A minibinder for a four-helix bundle copper-binding protein

The surface the binder covers is a mostly helical face of a four-helix bundle copper-binding protein from Bacteroidota. Alanines and other nonpolar side chains fill its middle, with charged residues at the edges. All structures and outcomes here are computed, and none has been measured in an experiment.

Target sequence: MKNISQEMQSCIDSCYSAVTASRVCLDQHMREPDMKQCHKLCLDTIAIATACAGMCAAKSDYVGQVSSVCAQVCRDCADECAKFDSEVCRECARTCRECADKCEAMAA

Starting binder, 76 residues: SERERVKKLLKKMKRLAFKKMKESGLFSEEEYAVVERLFEMAERKLEDGNYKLAVILGPIANAYVDAELVEEAEKN

Computed backbone of the complex, before any changes:
Amino acid sequence: MKNISQEMQSCIDSCYSAVTASRVCLDQHMREPDMKQCHKLCLDTIAIATACAGMCAAKSDYVGQVSSVCAQVCRDCADECAKFDSEVCRECARTCRECADKCEAMAA
Amino acid sequence: SERERVKKLLKKMKRLAFKKMKESGLFSEEEYAVVERLFEMAERKLEDGNYKLAVILGPIANAYVDAELVEEAEKN
């Protein structure tokens, strides 16, 4: 088992929470054509946050770079989800903002 | 041009990432989807003219693949 600081574990956990919230949001709304940008950002969030969590766990030399990209994508996803009046979208927005905050800390 | 240089780099990095995944035999369909989406993001950023993000997403995808390979090796 690798030794992971509490701060890094918190970042990893927030990445997985953002993945989960984005999948739920996508699944609930994938047939709504006026939410195409939301769908796109949820898929992007799933991909980058999954990569970020895995690379943090492995202590990759690229943690700073992936964390920076992940923070940007999660923030964009949260902003887009906040446009829609849905409990699932509000939860996704909250979760993605928390993930973005944690990832910004890791990128520093 | 910078666009053409970045396009060539992304093609090379995509081939490398998928070659590593195929040769290892260790990656799930879900992990393939992650890598595929990362390159799709890179291509969109290239089309948008955001060369900074386009240029870094290829190395990020390969670093993710490398991290998963290391994790699997450590189980043994």
């Amino acid at each position: 088992m690798k030794n992971i600081s509490q701060e890094m574990q918190s970042c990893i956990d927030s990445c997985y929470s953002a993945v989960t919230a984005s999948r739920v949001c996508l699944d609930q709304h994938m047939r709504e054509p006026d939410m195409k940008q939301c769908h796109k950002l949820c898929l992007d969030t799933i991909a980058i946050a999954t990569a970020c969590a895995g690379m943090c766990a492995a202590k990759s030399d690229y943690v700073g770079q992936v964390s920076s990209v992940c923070a940007q994508v999660c923030r964009d996803c949260a902003d887009e989800c906040a446009k829609f009046d849905s409990e699932v979208c509000r939860e996704c927005a909250r979760t993605c903002r928390e993930c973005a905050d944690k990832c910004e800390a890791m990128a520093a | 041009s910078e666009r053409e240089r970045v396009k060539k780099l992304l093609k090379k990095m995509k081939r490398l990432a998928f070659k590593k995944m195929k040769e290892s035999g260790l990656f799930s369909e879900e992990e393939y989807a992650v890598v595929e989406r990362l390159f799709e993001m890179a291509e969109r950023k290239l089309e948008d003219g955001n060369y900074k993000l386009a240029v870094i997403l290829g190395p990020i995808a390969n670093a993710y693949v490398d991290a998963e390979l290391v994790e699997e090796a450590e189980k043994n």

The binder meets this face with its second and third helices. Each design below is made from the incumbent, the best design so far, and compared with it. The starting binder is the first incumbent.

Changing Arg37 to Leu and Ile60 to Phe greatly hurts predicted binding. In the incumbent, Arg37 on helix 2 forms a salt bridge with target Asp44, hydrogen-bonds to the backbone of target Lys40 and lies against target Leu43 and Ala47. Leucine cannot make the polar contacts. Ile60 on helix 3 rests on target Val66 and Val69, where a ring may fit poorly. The design has no reliable pose, and either mutation could be responsible.

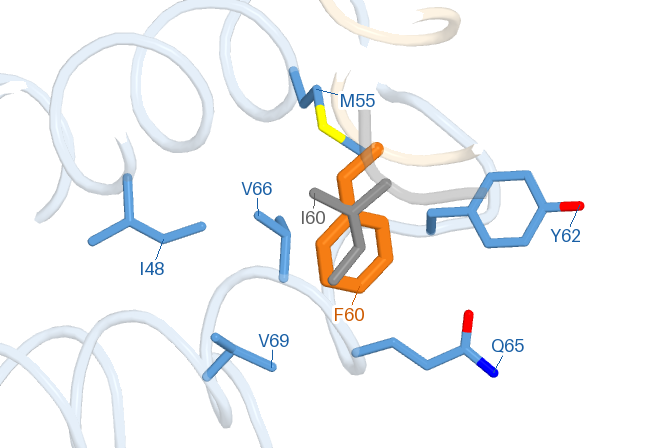
Ile60 to Phe near target Met55, Val66 and Val69, with the old side chain gray, the new one orange and target residues blue. The close-ups each come from a single predicted structure, whose polar contacts are dashed; some don't hold up in repeat predictions, and the text doesn't count them.

According to the prediction, Val34 to Ile with Leu53 to Thr makes the binder far worse at holding the target. Val34 on helix 2 sits against target Ala47 and Thr50, and Leu53 on helix 3 covers target Val69. Isoleucine may crowd the first site, while the shorter, polar threonine may leave the second exposed. Where this design docks is uncertain.

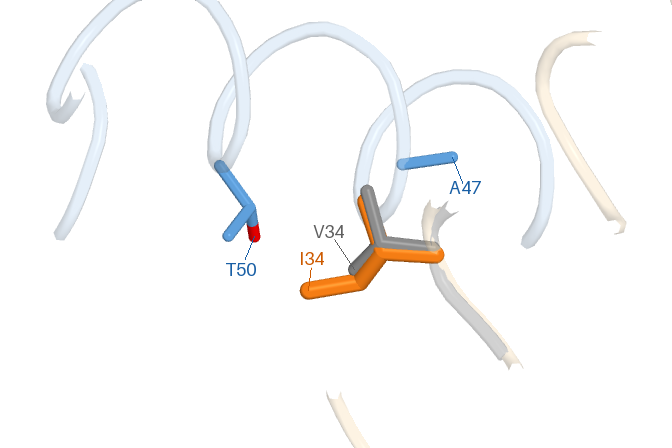
Val34 to Ile, overlaid on the incumbent's pose, with target Ala47 and Thr50.

Let's talk about Val34 to Ala with Arg37 to Leu. The pair sharply weakens predicted binding. Both original side chains touch target Ala47, so shortening them together plausibly loosens helix 2 there, although no dependable pose confirms this.

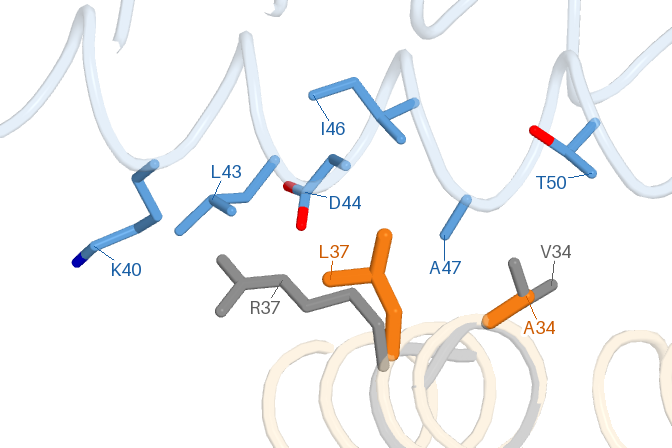
Arg37 to Leu and Val34 to Ala, overlaid on the incumbent's pose, with target Asp44, Ala47 and Thr50.

For Glu30 to Trp with Met41 to Tyr, the predicted effect is lower affinity. On helix 2, Glu30 pairs with target Arg23 and Met41 leans on target Asp44. The mutations remove a complementary charge and replace a flexible chain with a rigid ring. The resulting complex is too uncertain to show which matters.

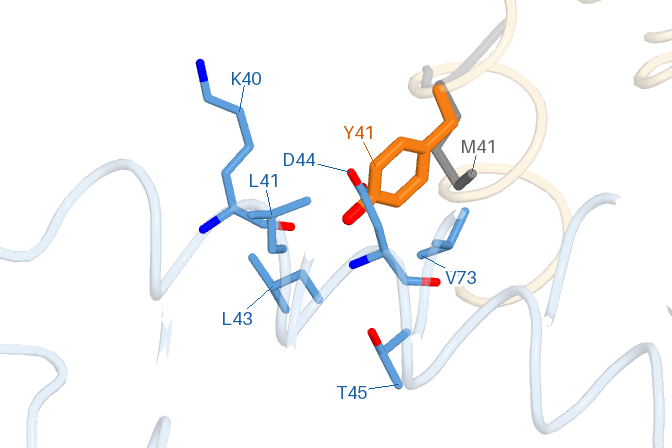
Met41 to Tyr, overlaid on the incumbent's pose, near target Lys40 and Asp44.

Changing Val34 to Phe and Ala63 to Tyr badly hurts predicted binding. Ala63 on helix 3 nestles against target Met55 and Tyr62, much as Val34 does against target Ala47 and Thr50. Large rings in place of these small side chains may hold the helices apart, and the model finds no convincing placement.

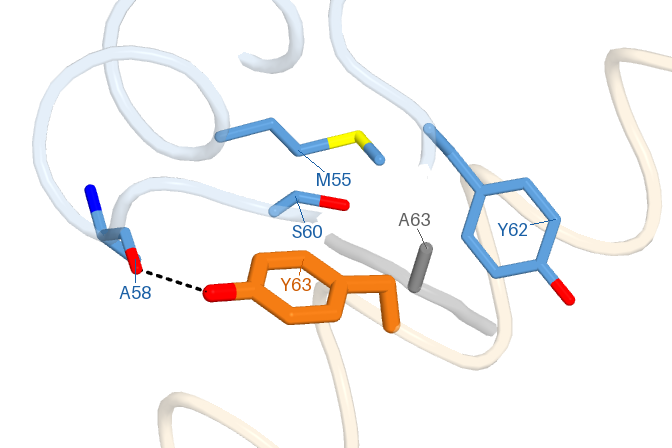
Ala63 to Tyr beside target Met55 and Tyr62.

The prediction has Arg37 to Tyr with Leu53 to Tyr making the binder worse at holding the target. Neither tyrosine has a trustworthy position. The rings may follow the surface less well than arginine does along target Leu43 and Ala47, or leucine over target Val69.

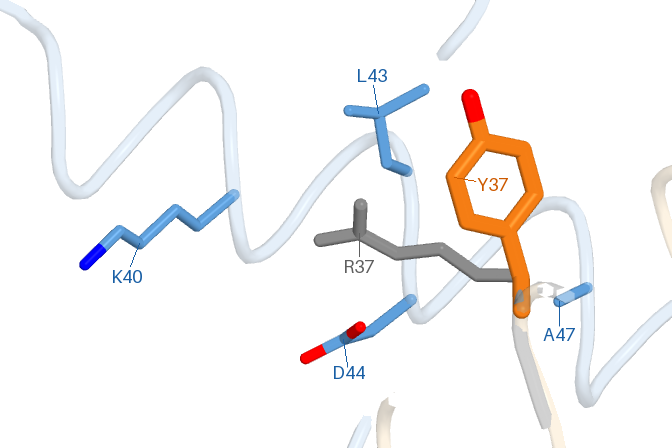
Arg37 to Tyr with target Lys40, Leu43, Asp44 and Ala47.

Consider Val34 to Leu with Glu74 to Asn. Together they reduce predicted binding. Leucine branches farther from the backbone than valine and may sit awkwardly on target Ala47 and Thr50. Asparagine gives up the salt bridge from Glu74, near the end of helix 3, to target Lys2. The new arrangement is unresolved.

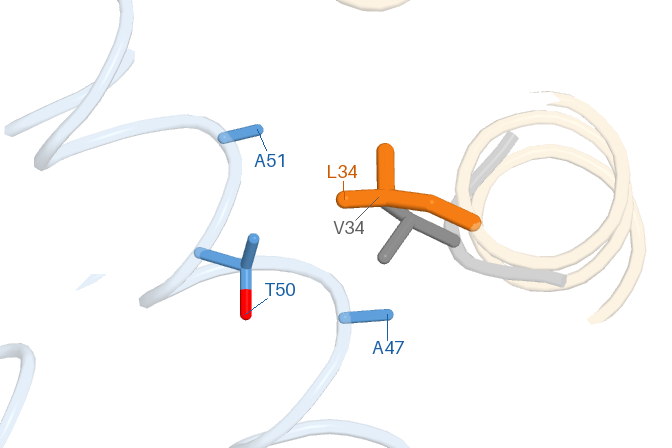
Val34 to Leu beside target Ala47, Thr50 and Ala51.

For Arg37 to Met with Glu68 to Asp, predicted affinity is about unchanged. Methionine loses arginine's polar contacts but keeps target Leu43 and Ala47 and adds target Ile46. Glu68 on helix 3 only grazes target Gly54, and aspartate makes no lasting contact. Elsewhere, binder Lys45 gains a salt bridge to target Asp44, while binder Glu30 loses target Arg23 and binder Val34 loses target Ala47.

Arginine's charge is therefore apparently replaceable here, perhaps because methionine is similarly long and flexible and Lys45 compensates. The starting binder remains the incumbent.

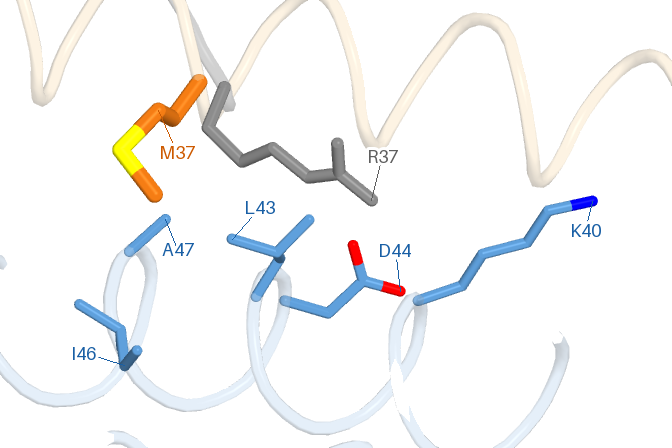
Arg37 to Met with target Leu43, Asp44, Ile46 and Ala47.

Changing Leu53 to Gln and Glu71 to Met is predicted to hurt binding severely. Glutamine puts a polar amide where leucine covers the nonpolar target Val69, and methionine cannot keep the salt bridge from Glu71 on helix 3 to target Lys2. With no credible pose, their effects cannot be separated.

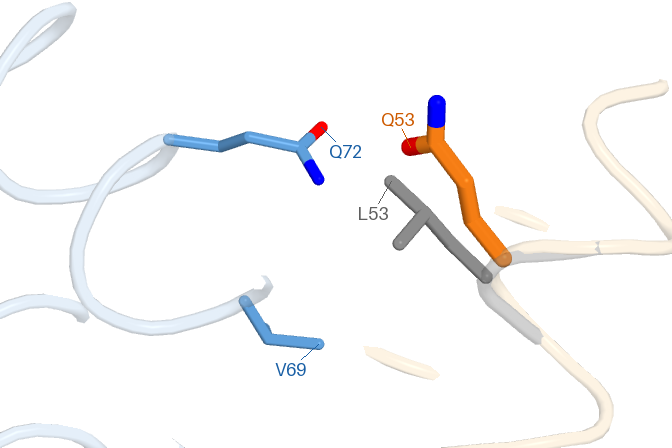
Leu53 to Gln, overlaid on the incumbent's pose, with target Val69 and Gln72.

In the prediction, Arg37 to Glu with Met41 to Val leaves the binder much worse at holding the target. Both original residues contact target Asp44. Glutamate would bring like charges together, and valine may be too short to reach. These are inferences from the incumbent, since the design's own docking is unreliable.

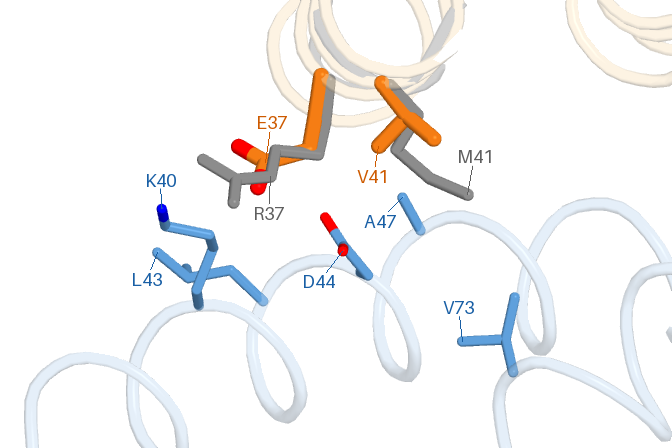
Arg37 to Glu and Met41 to Val, overlaid on the incumbent's pose, near target Lys40 and Asp44.

Take Glu30 to Arg with Glu68 to Ile. This combination weakens predicted binding and leaves the pose in doubt. Arginine would face target Arg23 with a like charge where glutamate forms a salt bridge. Glu68 has little contact to lose, though isoleucine could have effects of its own.

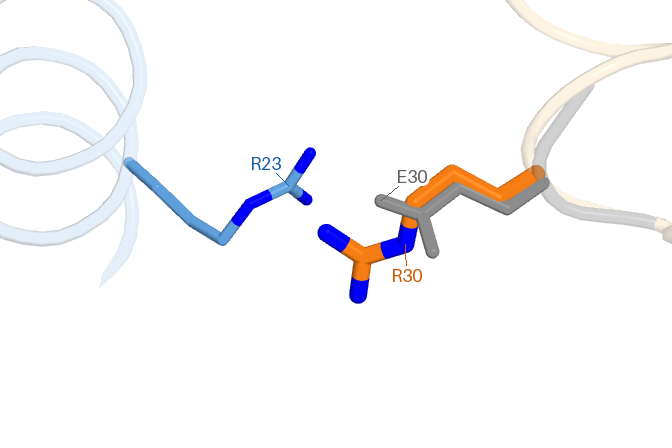
Glu30 to Arg beside target Arg23.

For Arg44 to Ala with Leu53 to Arg, predicted affinity falls steeply. Binder Arg44 on helix 2 lies along target Lys40 and forms a salt bridge with target Asp44, which alanine cannot do. The other mutation brings a charge to the nonpolar target Val69. Either could explain why the model cannot settle on a complex.

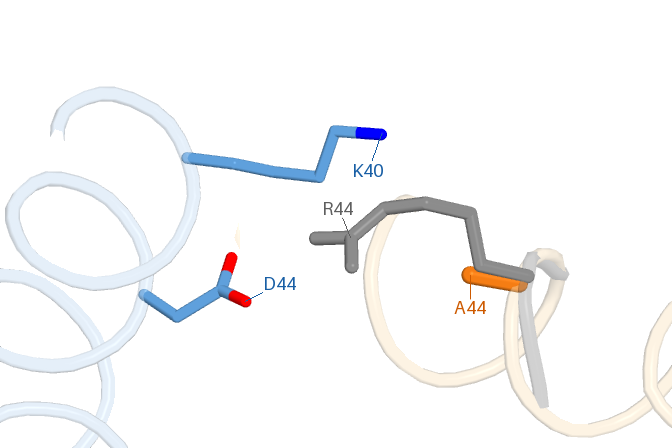
Arg44 to Ala, overlaid on the incumbent's pose, with target Lys40 and Asp44.

Changing Glu30 to Arg and Ile60 to Thr strongly hurts predicted binding. Besides the possible repulsion from target Arg23, the design trades part of isoleucine's hydrocarbon for a hydroxyl, probably a poor partner for target Val66 and Val69. No well-defined pose emerges.

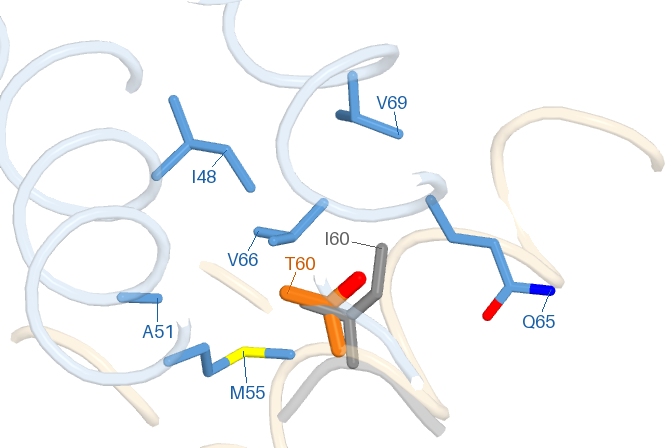
Ile60 to Thr, overlaid on the incumbent's pose, near target Ile48, Val66 and Val69.

According to the model, Tyr64 to Asp with Glu71 to Thr makes the binder worse at holding the target. The ring of Tyr64 on helix 3 spreads over target Thr50, Ala51 and Met55, a patch that a short, charged aspartate seems ill suited to cover. Threonine also forfeits the salt bridge to target Lys2. The binder's placement becomes uncertain.

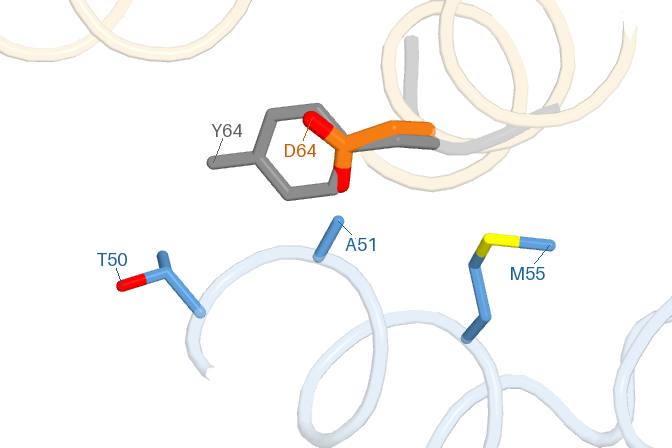
Tyr64 to Asp with target Thr50, Ala51 and Met55.

Let's look at Ile60 to Met with Glu74 to Trp. Predicted binding is far weaker. Methionine stays nonpolar but may lack the compact shape that fits target Val66 and Val69, and tryptophan offers no charge to target Lys2. There is no firm pose against which to check either idea.

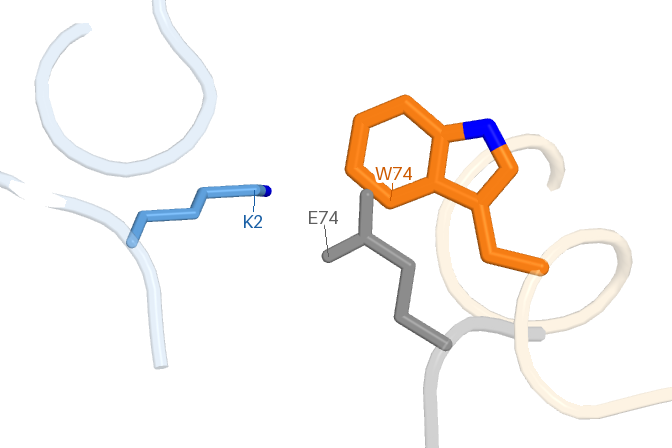
Glu74 to Trp, overlaid on the incumbent's pose, with target Lys2.

For Leu53 to Ile with Ile60 to Thr, the prediction is a large loss of affinity. Both positions touch target Val69 in the incumbent, so reshaping one and making the other polar may spoil a shared nonpolar patch. Again the model cannot place the binder with assurance.

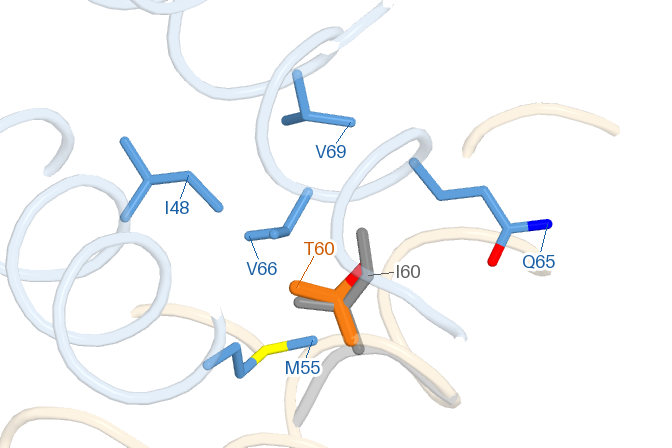
Ile60 to Thr, overlaid on the incumbent's pose, near target Met55, Val66 and Val69.

Changing Arg37 to Lys and Glu74 to Ile greatly hurts predicted binding, and no secure pose results. Lysine keeps a positive charge for target Asp44, while isoleucine drops the pairing with target Lys2. Since methionine is tolerated at binder position 37, the old contacts do not readily explain so large a fall.

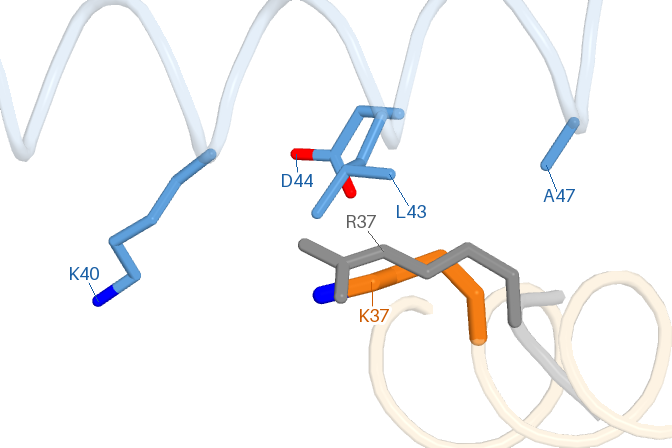
Arg37 to Lys with target Lys40, Leu43, Asp44 and Ala47.

According to the prediction, Pro59 to Phe with Tyr64 to Phe makes the binder far better at holding the target. Phe59 touches target Tyr62, as proline does, but offers a broad aromatic face and restores a backbone amide hydrogen that may steady helix 3. Phe64 keeps target Ala51 and Met55 and loses target Thr50. Shedding the hydroxyl may suit this largely nonpolar patch.

The contact partners change little, so they do not explain the size of the gain, and neither mutation can be credited alone. Both are carried forward in the new incumbent.

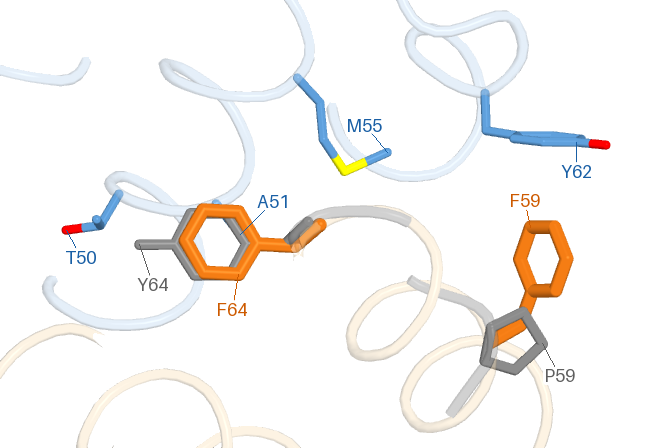
Tyr64 to Phe and Pro59 to Phe with target Thr50, Ala51, Met55 and Tyr62.

Consider Ala63 to Gly with Glu71 to Leu. The pair improves predicted binding. In the current incumbent Glu71 rests on target Ala58, and leucine covers both target Ala57 and Ala58, a plausible match for their methyl groups. Gly63 only brushes target Met55, giving up alanine's closer contact with it and with target Tyr62. Binder Ile60 now also reaches target Ile48, and binder Phe64 trades target Met55 for Thr50.

Helix 3 may be settling slightly differently, though the share of each mutation is unknown. Both are kept.

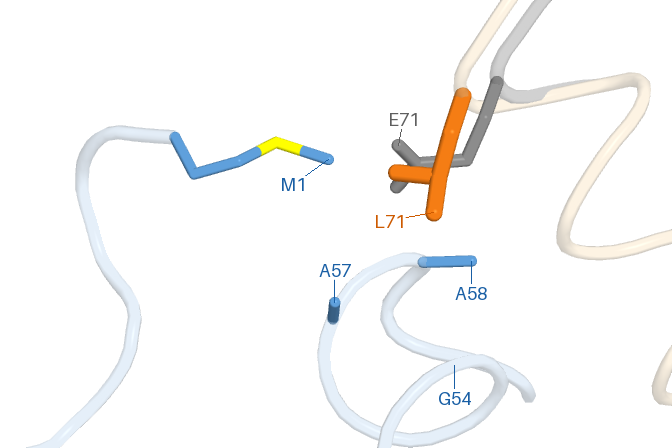
Glu71 to Leu near target Gly54, Ala57 and Ala58.

The best design overall carries Pro59 to Phe, Ala63 to Gly, Tyr64 to Phe and Glu71 to Leu. It is predicted to bind far better than the starting binder, with a confidently modelled interface.

Final sequence: SERERVKKLLKKMKRLAFKKMKESGLFSEEEYAVVERLFEMAERKLEDGNYKLAVILGFIANGFVDAELVLEAEKN

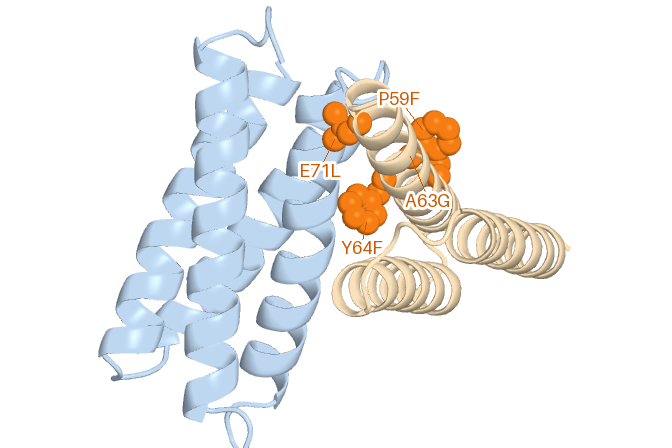
The whole final complex, with the target pale blue, the binder pale orange and side chains that differ from the start as orange spheres.

The predictions favor a mostly nonpolar helix 3. Binder Leu53 and Ile60 cover target Val69, with Ile60 also on target Ile48 and Val66. Phe59 meets target Tyr62, Phe64 meets target Thr50 and Ala51, Ala67 meets target Met55, and Leu71 meets target Ala57 and Ala58. Binder position 63 stays small.

On helix 2, they favor compact Val34 against target Ala47 and Thr50, Leu38 against target Ala47 and Ile48, and a long, flexible arginine or methionine at position 37. Binder Arg37, Met41 and Arg44 surround target Asp44, the arginines supplying opposite charge, even though Arg44 also lies close to the positive target Lys40. The starting salt bridges to target Arg23 and Lys2 are absent from the best design and appear dispensable.

The predictions disfavor rings at binder positions 34 and 63, acidic residues at 37 and 64, arginine at 30, and polar residues at 53 and 60. Even nonpolar replacements at 34, 53 and 60 appear only in designs predicted to bind more weakly. Because mutations always come in pairs, these cautions are firmer for the combinations than for any single residue.